The target is a cupin type-2 domain-containing protein from Paenibacillaceae: MEKRSLDEIREFAEDRFRKSVLFEGDGFASFVLHFMPGQALPAHRHPGAELEALVWEGSGVFTVDGKETEAFAGDAVRCGGEELFSFRNTGDGPCRLYVVLVKRSAPNGDHPG

The starting binder is an antibody Fv: VH: QVQLQESGPGLVKPSETLSLTCTVSGSSLSLLGVHWVRQPPGKGLEGLGVIYGGDYTKYNSALMSRVTISKDNSKSQVSLKMSSLTAADTAVYYCAREDWIPPLAVWGQGTTVTVSS VL: DIQMTQSPSSLSASLGDRVTISCSASQGINGNLNWYQQKPDGTVKLLIYYASLLESGVPSRFSGSGSGTDYTLTISSLQPEDIATYYCQQAYSNPVTFGGGTKLEIK

Structure prediction before any mutation:
Amino acid sequence: MEKRSLDEIREFAEDRFRKSVLFEGDGFASFVLHFMPGQALPAHRHPGAELEALVWEGSGVFTVDGKETEAFAGDAVRCGGEELFSFRNTGDGPCRLYVVLVKRSAPNGDHPG
Amino acid sequence: QVQLQESGPGLVKPSETLSLTCTVSGSSLSLLGVHWVRQPPGKGLEGLGVIYGGDYTKYNSALMSRVTISKDNSKSQVSLKMSSLTAADTAVYYCAREDWIPPLAVWGQGTTVTVSS
Amino acid sequence: DIQMTQSPSSLSASLGDRVTISCSASQGINGNLNWYQQKPDGTVKLLIYYASLLESGVPSRFSGSGSGTDYTLTISSLQPEDIATYYCQQAYSNPVTFGGGTKLEIK
């Protein structure tokens, strides 16, 4: 068993968002993203994986394939690996996201292994 | 620190199959995209393809009939195989890796492959 | 695959000059455009990602802009260490594809 506290993993910067890795394993990774107001995670995909994100602190806007969704502390989103995912801290204070990437199981897919 | 190192033969013959290995140290391979990119002498960078978790692969459409990328997580290795070599496949071959977002943040030093009789 | 067209293919400029390199995509790439520097020894380094975000440790004289299909790398004041070949690369759709490169020389 491994335990880490989000209160011990707090890392904001003025120039851009910061990523702190929480756990890495076979078929998964988890990390915390730190956003000062106005900072953003650029749009990207996670092929071969699925993403879940929880707003742990603060608020902001998720954009998935161009569709915007406002989210607040306690809200979670799920995003497929082929969807274009981004986030922006639109609030006035710090925002933290807890994010997990999980290897996609492909029971009937064309080419995922 | 994450490091990538290409290895393989420097000289191969036409019609044969090229086999290259990229060894990744300092990080897990299981979810991150690892790309192969080549550069013929005096020419630009050409992406060959990528492998992600779950053995998800996508190849350059002009080369897809000849290219296979695979990985071995237990050895932290990504392999490139390219069949039916010609002199046009002479190039420096790089492996490069994403850092949880798409830009290729970490590159190997490259390995030179010459296809000649 | 998305085609990337980069211009100029080579450029000669004086120290202190402002240098601009252009890149266009065969379709909209929604800002998923990266810039790389390749030194003469062959080493490749990320400069800018998502069109305008500066990679850690990259000098502030480098900047990027653009949207849709058209993107630009700017060096505000050319330095001797900027002798290199510069490549744009789209990351909107796999497989990733590169522009043809711009070889930058200093007069």

Heavy- and light-chain residues carry H: and L: and are numbered sequentially along each chain; unprefixed residues belong to the target. The site combines strand residues, including Lys19, Glu24, Ala29 and Leu101, with loops around Arg16 and Pro42 to Pro47. All structures and outcomes here come from computation, with no experimental test.

Trial 1 combines H:Trp100Phe, L:Asn30Tyr and L:Gly31Asp. The tryptophan, in CDR-H3, lies against Lys19, Glu24, Ala29 and Leu101; L:Asn30 grazes Leu84, and L:Gly31 has no stable contact. The combination is predicted to strengthen binding and becomes the baseline. H:Phe100 keeps Lys19 and Leu101 and reaches Phe31, Leu33, Leu41 and His46. The smaller ring may fit this largely nonpolar patch better, though its effect is not isolated. Neither new light-chain residue holds a contact.

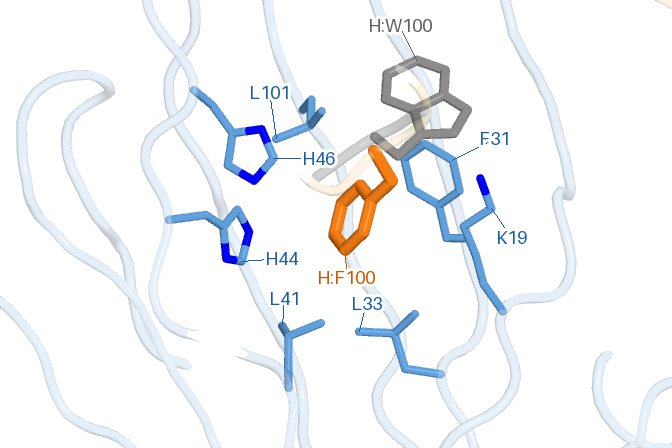
H:Trp100Phe near Phe31, Leu33 and Leu101, with the old side chain gray, the new one orange and target residues blue. Only one of the repeated predictions is pictured each time, with dashes for its possible hydrogen bonds; the text counts only contacts that most of the models share.

Trial 2 makes H:Lys58Ser and H:Phe100Tyr, replacing a lysine that skims Gly113 and the ring on the nonpolar patch. Predicted binding is essentially unchanged, so the baseline stays. H:Ser58 makes no steady contact. The tyrosine hydrogen-bonds to Glu24 but leaves Leu33, Leu41 and His46, perhaps trading packing for a polar bond.

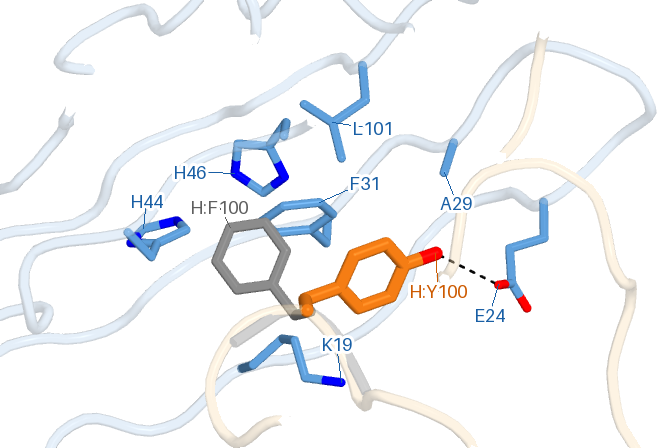
H:Phe100Tyr with Glu24, Ala29, Phe31 and Leu101.

Trial 3 joins H:Phe100Tyr to H:Gly54Ser and H:Asp55Thr, at CDR-H2 positions that brush Lys103 and Gly109, respectively. This set is predicted to weaken binding and is dropped. The tyrosine again bonds to Glu24 but now misses Phe31, the other new residues scarcely reach the target, and H:Asn73 loses a hydrogen bond to Asp26. Since tyrosine was tolerated before, its companions may contribute to the loss.

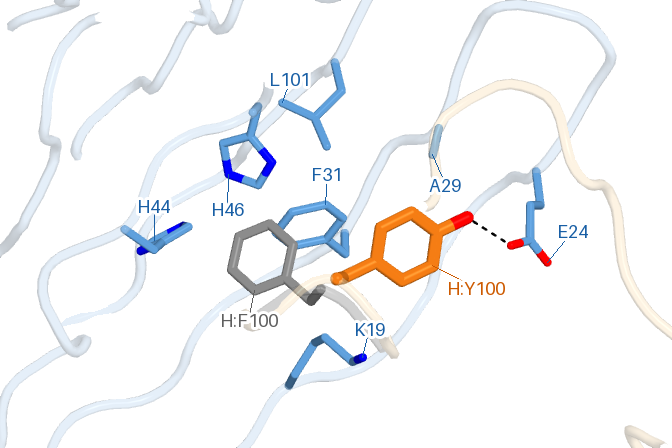
H:Phe100Tyr beside Lys19, Glu24 and Leu101.

Trial 4 introduces H:Leu29Arg, H:Phe100Ser and L:Asn94Leu. Beyond the ring's broad packing, the old residues offer only glancing contacts, with Gly25 and Pro47. Binding is predicted to weaken sharply, and the changes are discarded. No reliable complex emerges. Serine would leave the nonpolar patch uncovered, a plausible but unproven cause.

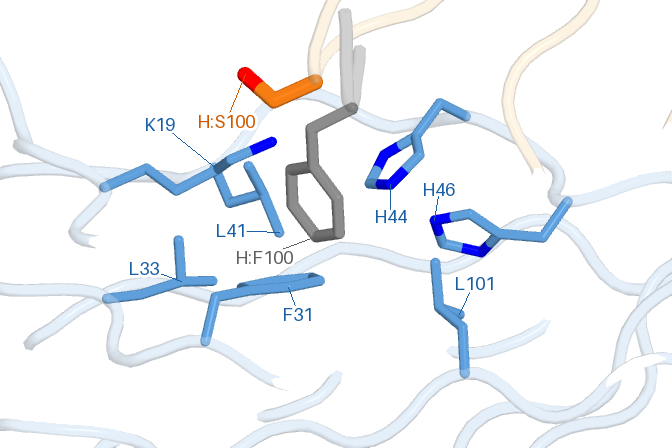
H:Phe100Ser with Phe31, Leu33, Leu41 and Leu101.

In trial 5 the changes are H:Leu31Ile, H:Tyr52Leu and L:Asn32His. The leucine rests on Gly27, Phe28 and Leu101 to Lys103, the tyrosine on Pro47, and the asparagine just reaches Ala43 and Leu84. The model predicts much weaker binding, and the baseline stands. With no dependable pose, the cause is uncertain. Isoleucine branches closer to the backbone and may fit poorly, while leucine lacks a flat ring to lay against proline.

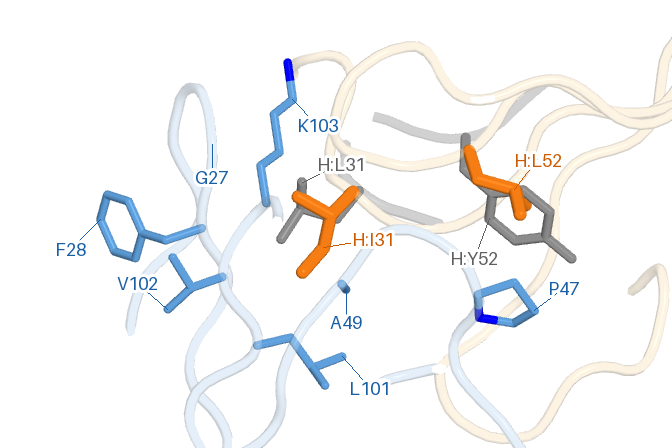
H:Leu31Ile and H:Tyr52Leu with Phe28, Pro47 and Leu101.

Trial 6 alters CDR-L2 with L:Tyr50Phe and L:Leu53Phe. Both old residues touch Pro42, and the tyrosine also meets Ala43. The pair is predicted to strengthen binding and is carried forward. L:Phe50 lies on Pro42 and His44, while L:Phe53 spans Arg16, Phe17 and Pro42, probably helping by covering more of both loops. Elsewhere, H:Gly54 gains a backbone hydrogen bond with Ala106.

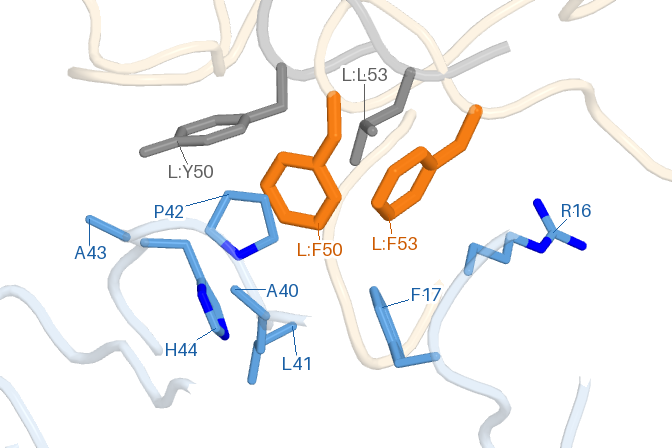
L:Tyr50Phe and L:Leu53Phe with Arg16, Phe17, Pro42 and His44.

Trial 7 pairs H:Gly54Ser, at that backbone bond, with L:Ala91Ser, at a position without steady contact. Predicted binding holds level, and neither is kept. H:Ser54 exchanges the Ala106 bond for packing on Gly48 and Lys103, possibly an even trade. L:Ser91 finds no partner.

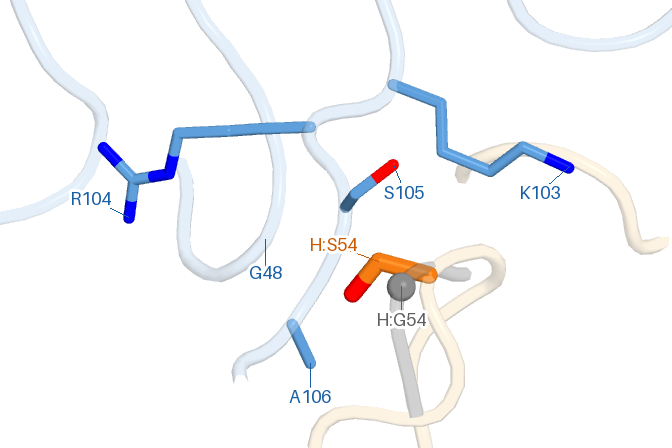
H:Gly54Ser with Gly48, Lys103 and Ala106.

Trial 8 brings together H:Asp55Tyr, H:Phe100Asp and L:Tyr49Trp. In this baseline H:Asp55 has no lasting contact, H:Phe100 meets Glu24, Ala29 and Leu101, and L:Tyr49 grazes Arg16. A large weakening of binding is predicted, so all are set aside. The model cannot place the binder confidently. A carboxylate on a nonpolar surface beside Glu24 is likely unfavorable, although the two bulkier replacements could also matter.

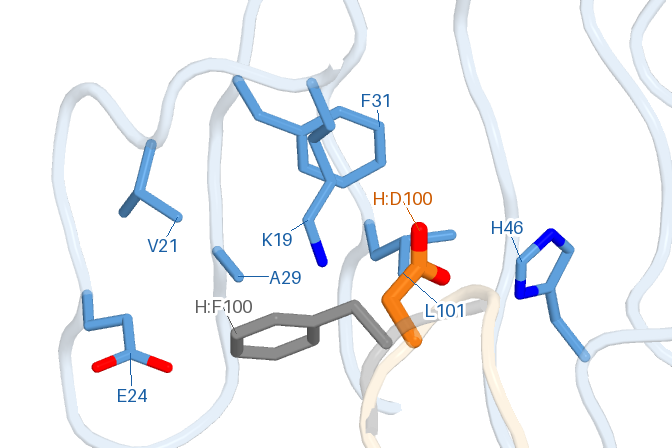
H:Phe100Asp with Glu24, Ala29 and Leu101.

Trial 9 makes H:Ala105Leu and L:Tyr30Ile. The alanine has no regular target contact, and the tyrosine skims Pro42 and Ala43. Together they are predicted to strengthen binding, giving a new baseline. H:Leu105 stays off the target and L:Ile30 only brushes Ala43 and Leu84, so their contacts do not explain the gain. It may be indirect: H:Phe100 adds a backbone hydrogen bond to Lys19, H:Ile101 shifts onto Phe31, and H:Tyr59 meets His111.

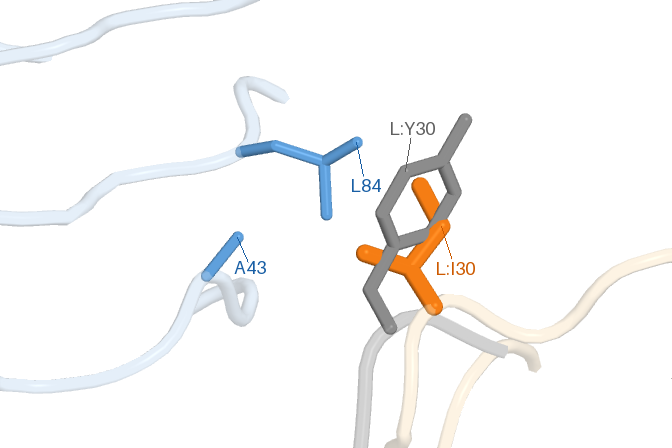
L:Tyr30Ile with Ala43 and Leu84.

Trial 10 tries H:Gly54Ile and H:Tyr56Thr. The glycine bonds to the Ala106 backbone; the tyrosine rests on Pro47 and Ala106 and hydrogen-bonds to Glu82. Binding is predicted to stay about the same, and the baseline is retained. Neither replacement keeps a steady contact, suggesting that this part of CDR-H2 contributes less than its contacts imply.

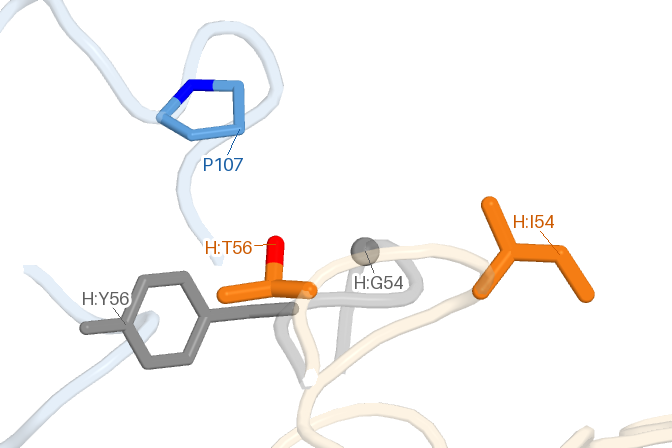
H:Gly54Ile and H:Tyr56Thr with Pro107, the old binder superimposed on the new pose.

Trial 11 restores the original CDR-L2 through L:Phe50Tyr and L:Phe53Leu. The first ring touches Pro42 and His44, the second Arg16, Phe17 and Pro42. The reversal is predicted to weaken binding and is not adopted. L:Tyr50 keeps both partners, whereas L:Leu53 retains only Pro42, pointing to position 53 as the likelier source of the difference.

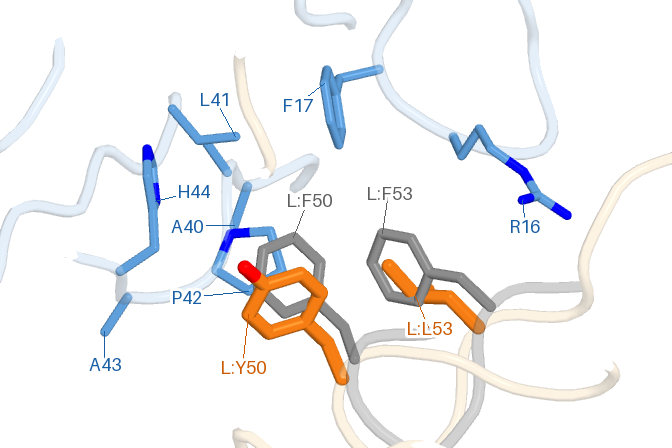
L:Phe50Tyr and L:Phe53Leu with Arg16, Phe17, Pro42 and His44.

Trial 12 combines H:Ile101Thr and L:Ile30Ser. The heavy-chain isoleucine sits against Phe31, Leu33 and Leu41, while the light-chain one grazes Ala43 and Leu84. Weaker binding is predicted, and both isoleucines stay. H:Thr101 hydrogen-bonds to His44, His46 and, through its backbone, Lys19, but loses Leu33; L:Ser30 remains peripheral. The new bonds may not repay the cost of stripping water from a hydroxyl and giving up nonpolar packing.

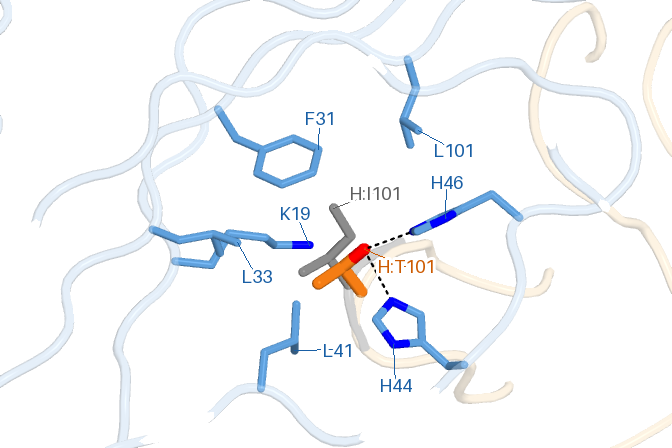
H:Ile101Thr with Phe31, Leu33, His44 and His46.

Trial 13 applies H:Phe100Tyr, H:Ile101Thr and L:Phe50Tyr. The two heavy-chain residues cover Ala29, Phe31, Leu33, Leu41 and Leu101, and L:Phe50 covers Pro42 and His44. These changes are predicted to weaken binding and are rejected. H:Tyr100 bonds to Glu24 and H:Thr101 to His46, but position 101 again loses Leu33, and position 50 loses His44. Added hydroxyls seem a poor exchange for packing, though none is tested alone.

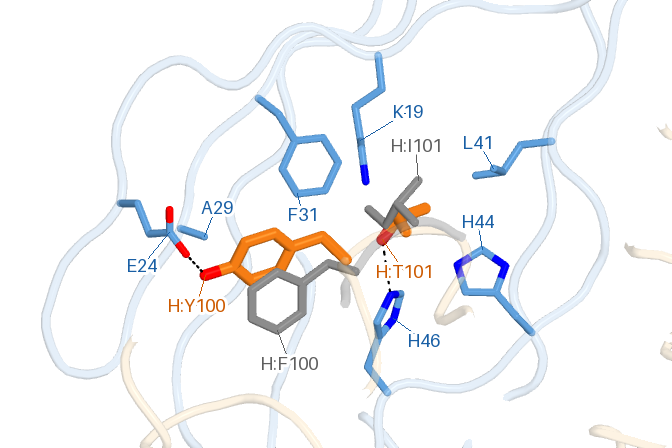
H:Ile101Thr and H:Phe100Tyr with Glu24, Phe31, Leu41 and His46.

Trial 14 makes L:Tyr49Phe and L:Tyr92Gly. L:Tyr49 hydrogen-bonds to Arg16; L:Tyr92 lies on Arg45 and Leu84, its backbone bonding to Arg45. The prediction shows no appreciable change in binding, so the baseline remains. L:Phe49 packs against Arg16, and L:Gly92 hardly reaches Arg45. L:Ile30 settles onto Leu84, which may compensate.

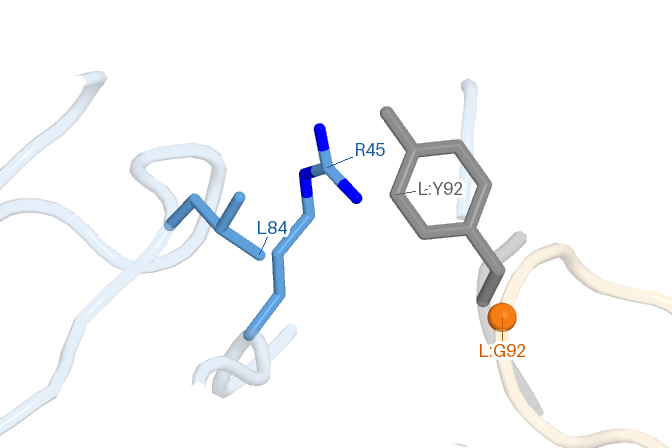
L:Tyr92Gly with Arg45 and Leu84.

Trial 15 couples H:Gly54Ser, at the Ala106 backbone bond, with H:Leu105Asp, which has no steady target contact to lose. Binding is predicted to weaken, and neither change is kept. The serine meets Gly48 and bonds to the Pro47 backbone, while H:Ser30 loses its hold on Asp26 and Gly27. H:Asp105 remains off the target. Because serine was tolerated in trial 7, the new charge is suspect, perhaps unsettling CDR-H3.

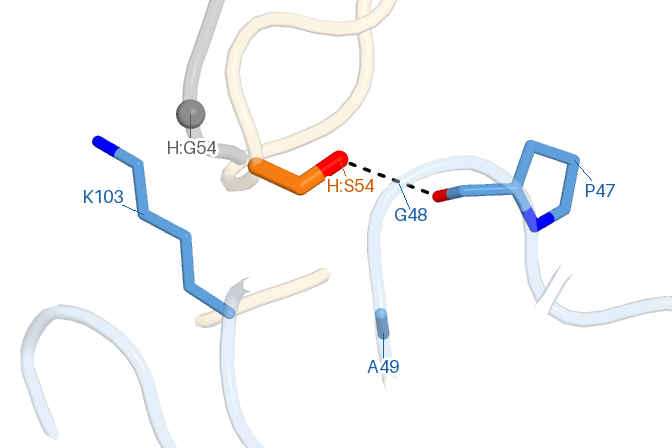
H:Gly54Ser with Pro47 and Gly48, the old binder superimposed on the new pose.

The best design is the baseline from trial 9: VH: QVQLQESGPGLVKPSETLSLTCTVSGSSLSLLGVHWVRQPPGKGLEGLGVIYGGDYTKYNSALMSRVTISKDNSKSQVSLKMSSLTAADTAVYYCAREDFIPPLLVWGQGTTVTVSS VL: DIQMTQSPSSLSASLGDRVTISCSASQGIIDNLNWYQQKPDGTVKLLIYFASFLESGVPSRFSGSGSGTDYTLTISSLQPEDIATYYCQQAYSNPVTFGGGTKLEIK

It carries H:Trp100Phe, H:Ala105Leu, L:Asn30Ile, L:Gly31Asp, L:Tyr50Phe and L:Leu53Phe. Its interface is modelled with confidence, and it is predicted to bind far more strongly than the starting antibody.

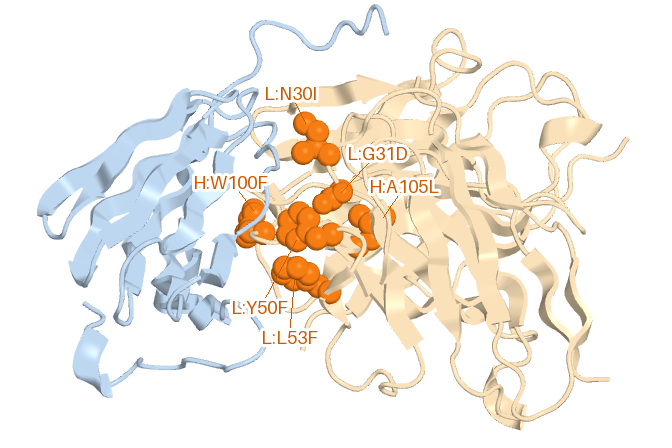
The final complex, with the target pale blue, the binder pale orange and side chains that differ from the start as orange spheres.

For this target, the predictions favor nonpolar coverage of Ala29, Phe31, Leu33, Leu41 and Leu101, supplied by H:Phe100 and H:Ile101. They also favor phenylalanines at L:50 and L:53, the latter bridging Arg16, Phe17 and Pro42. H:Leu31 against Phe28 and Leu101 and H:Tyr52 against Pro47 appear worth keeping, and the salt bridge from H:Asp99 to Lys19 persists, though untested. Positions H:54, H:56, L:49 and L:92 look more forgiving. The predictions argue against serine or aspartate at H:100, threonine at H:101 and aspartate at H:105, although each was tried only alongside other changes. Extra hydrogen bonds bring no predicted gain here when they cost nonpolar packing.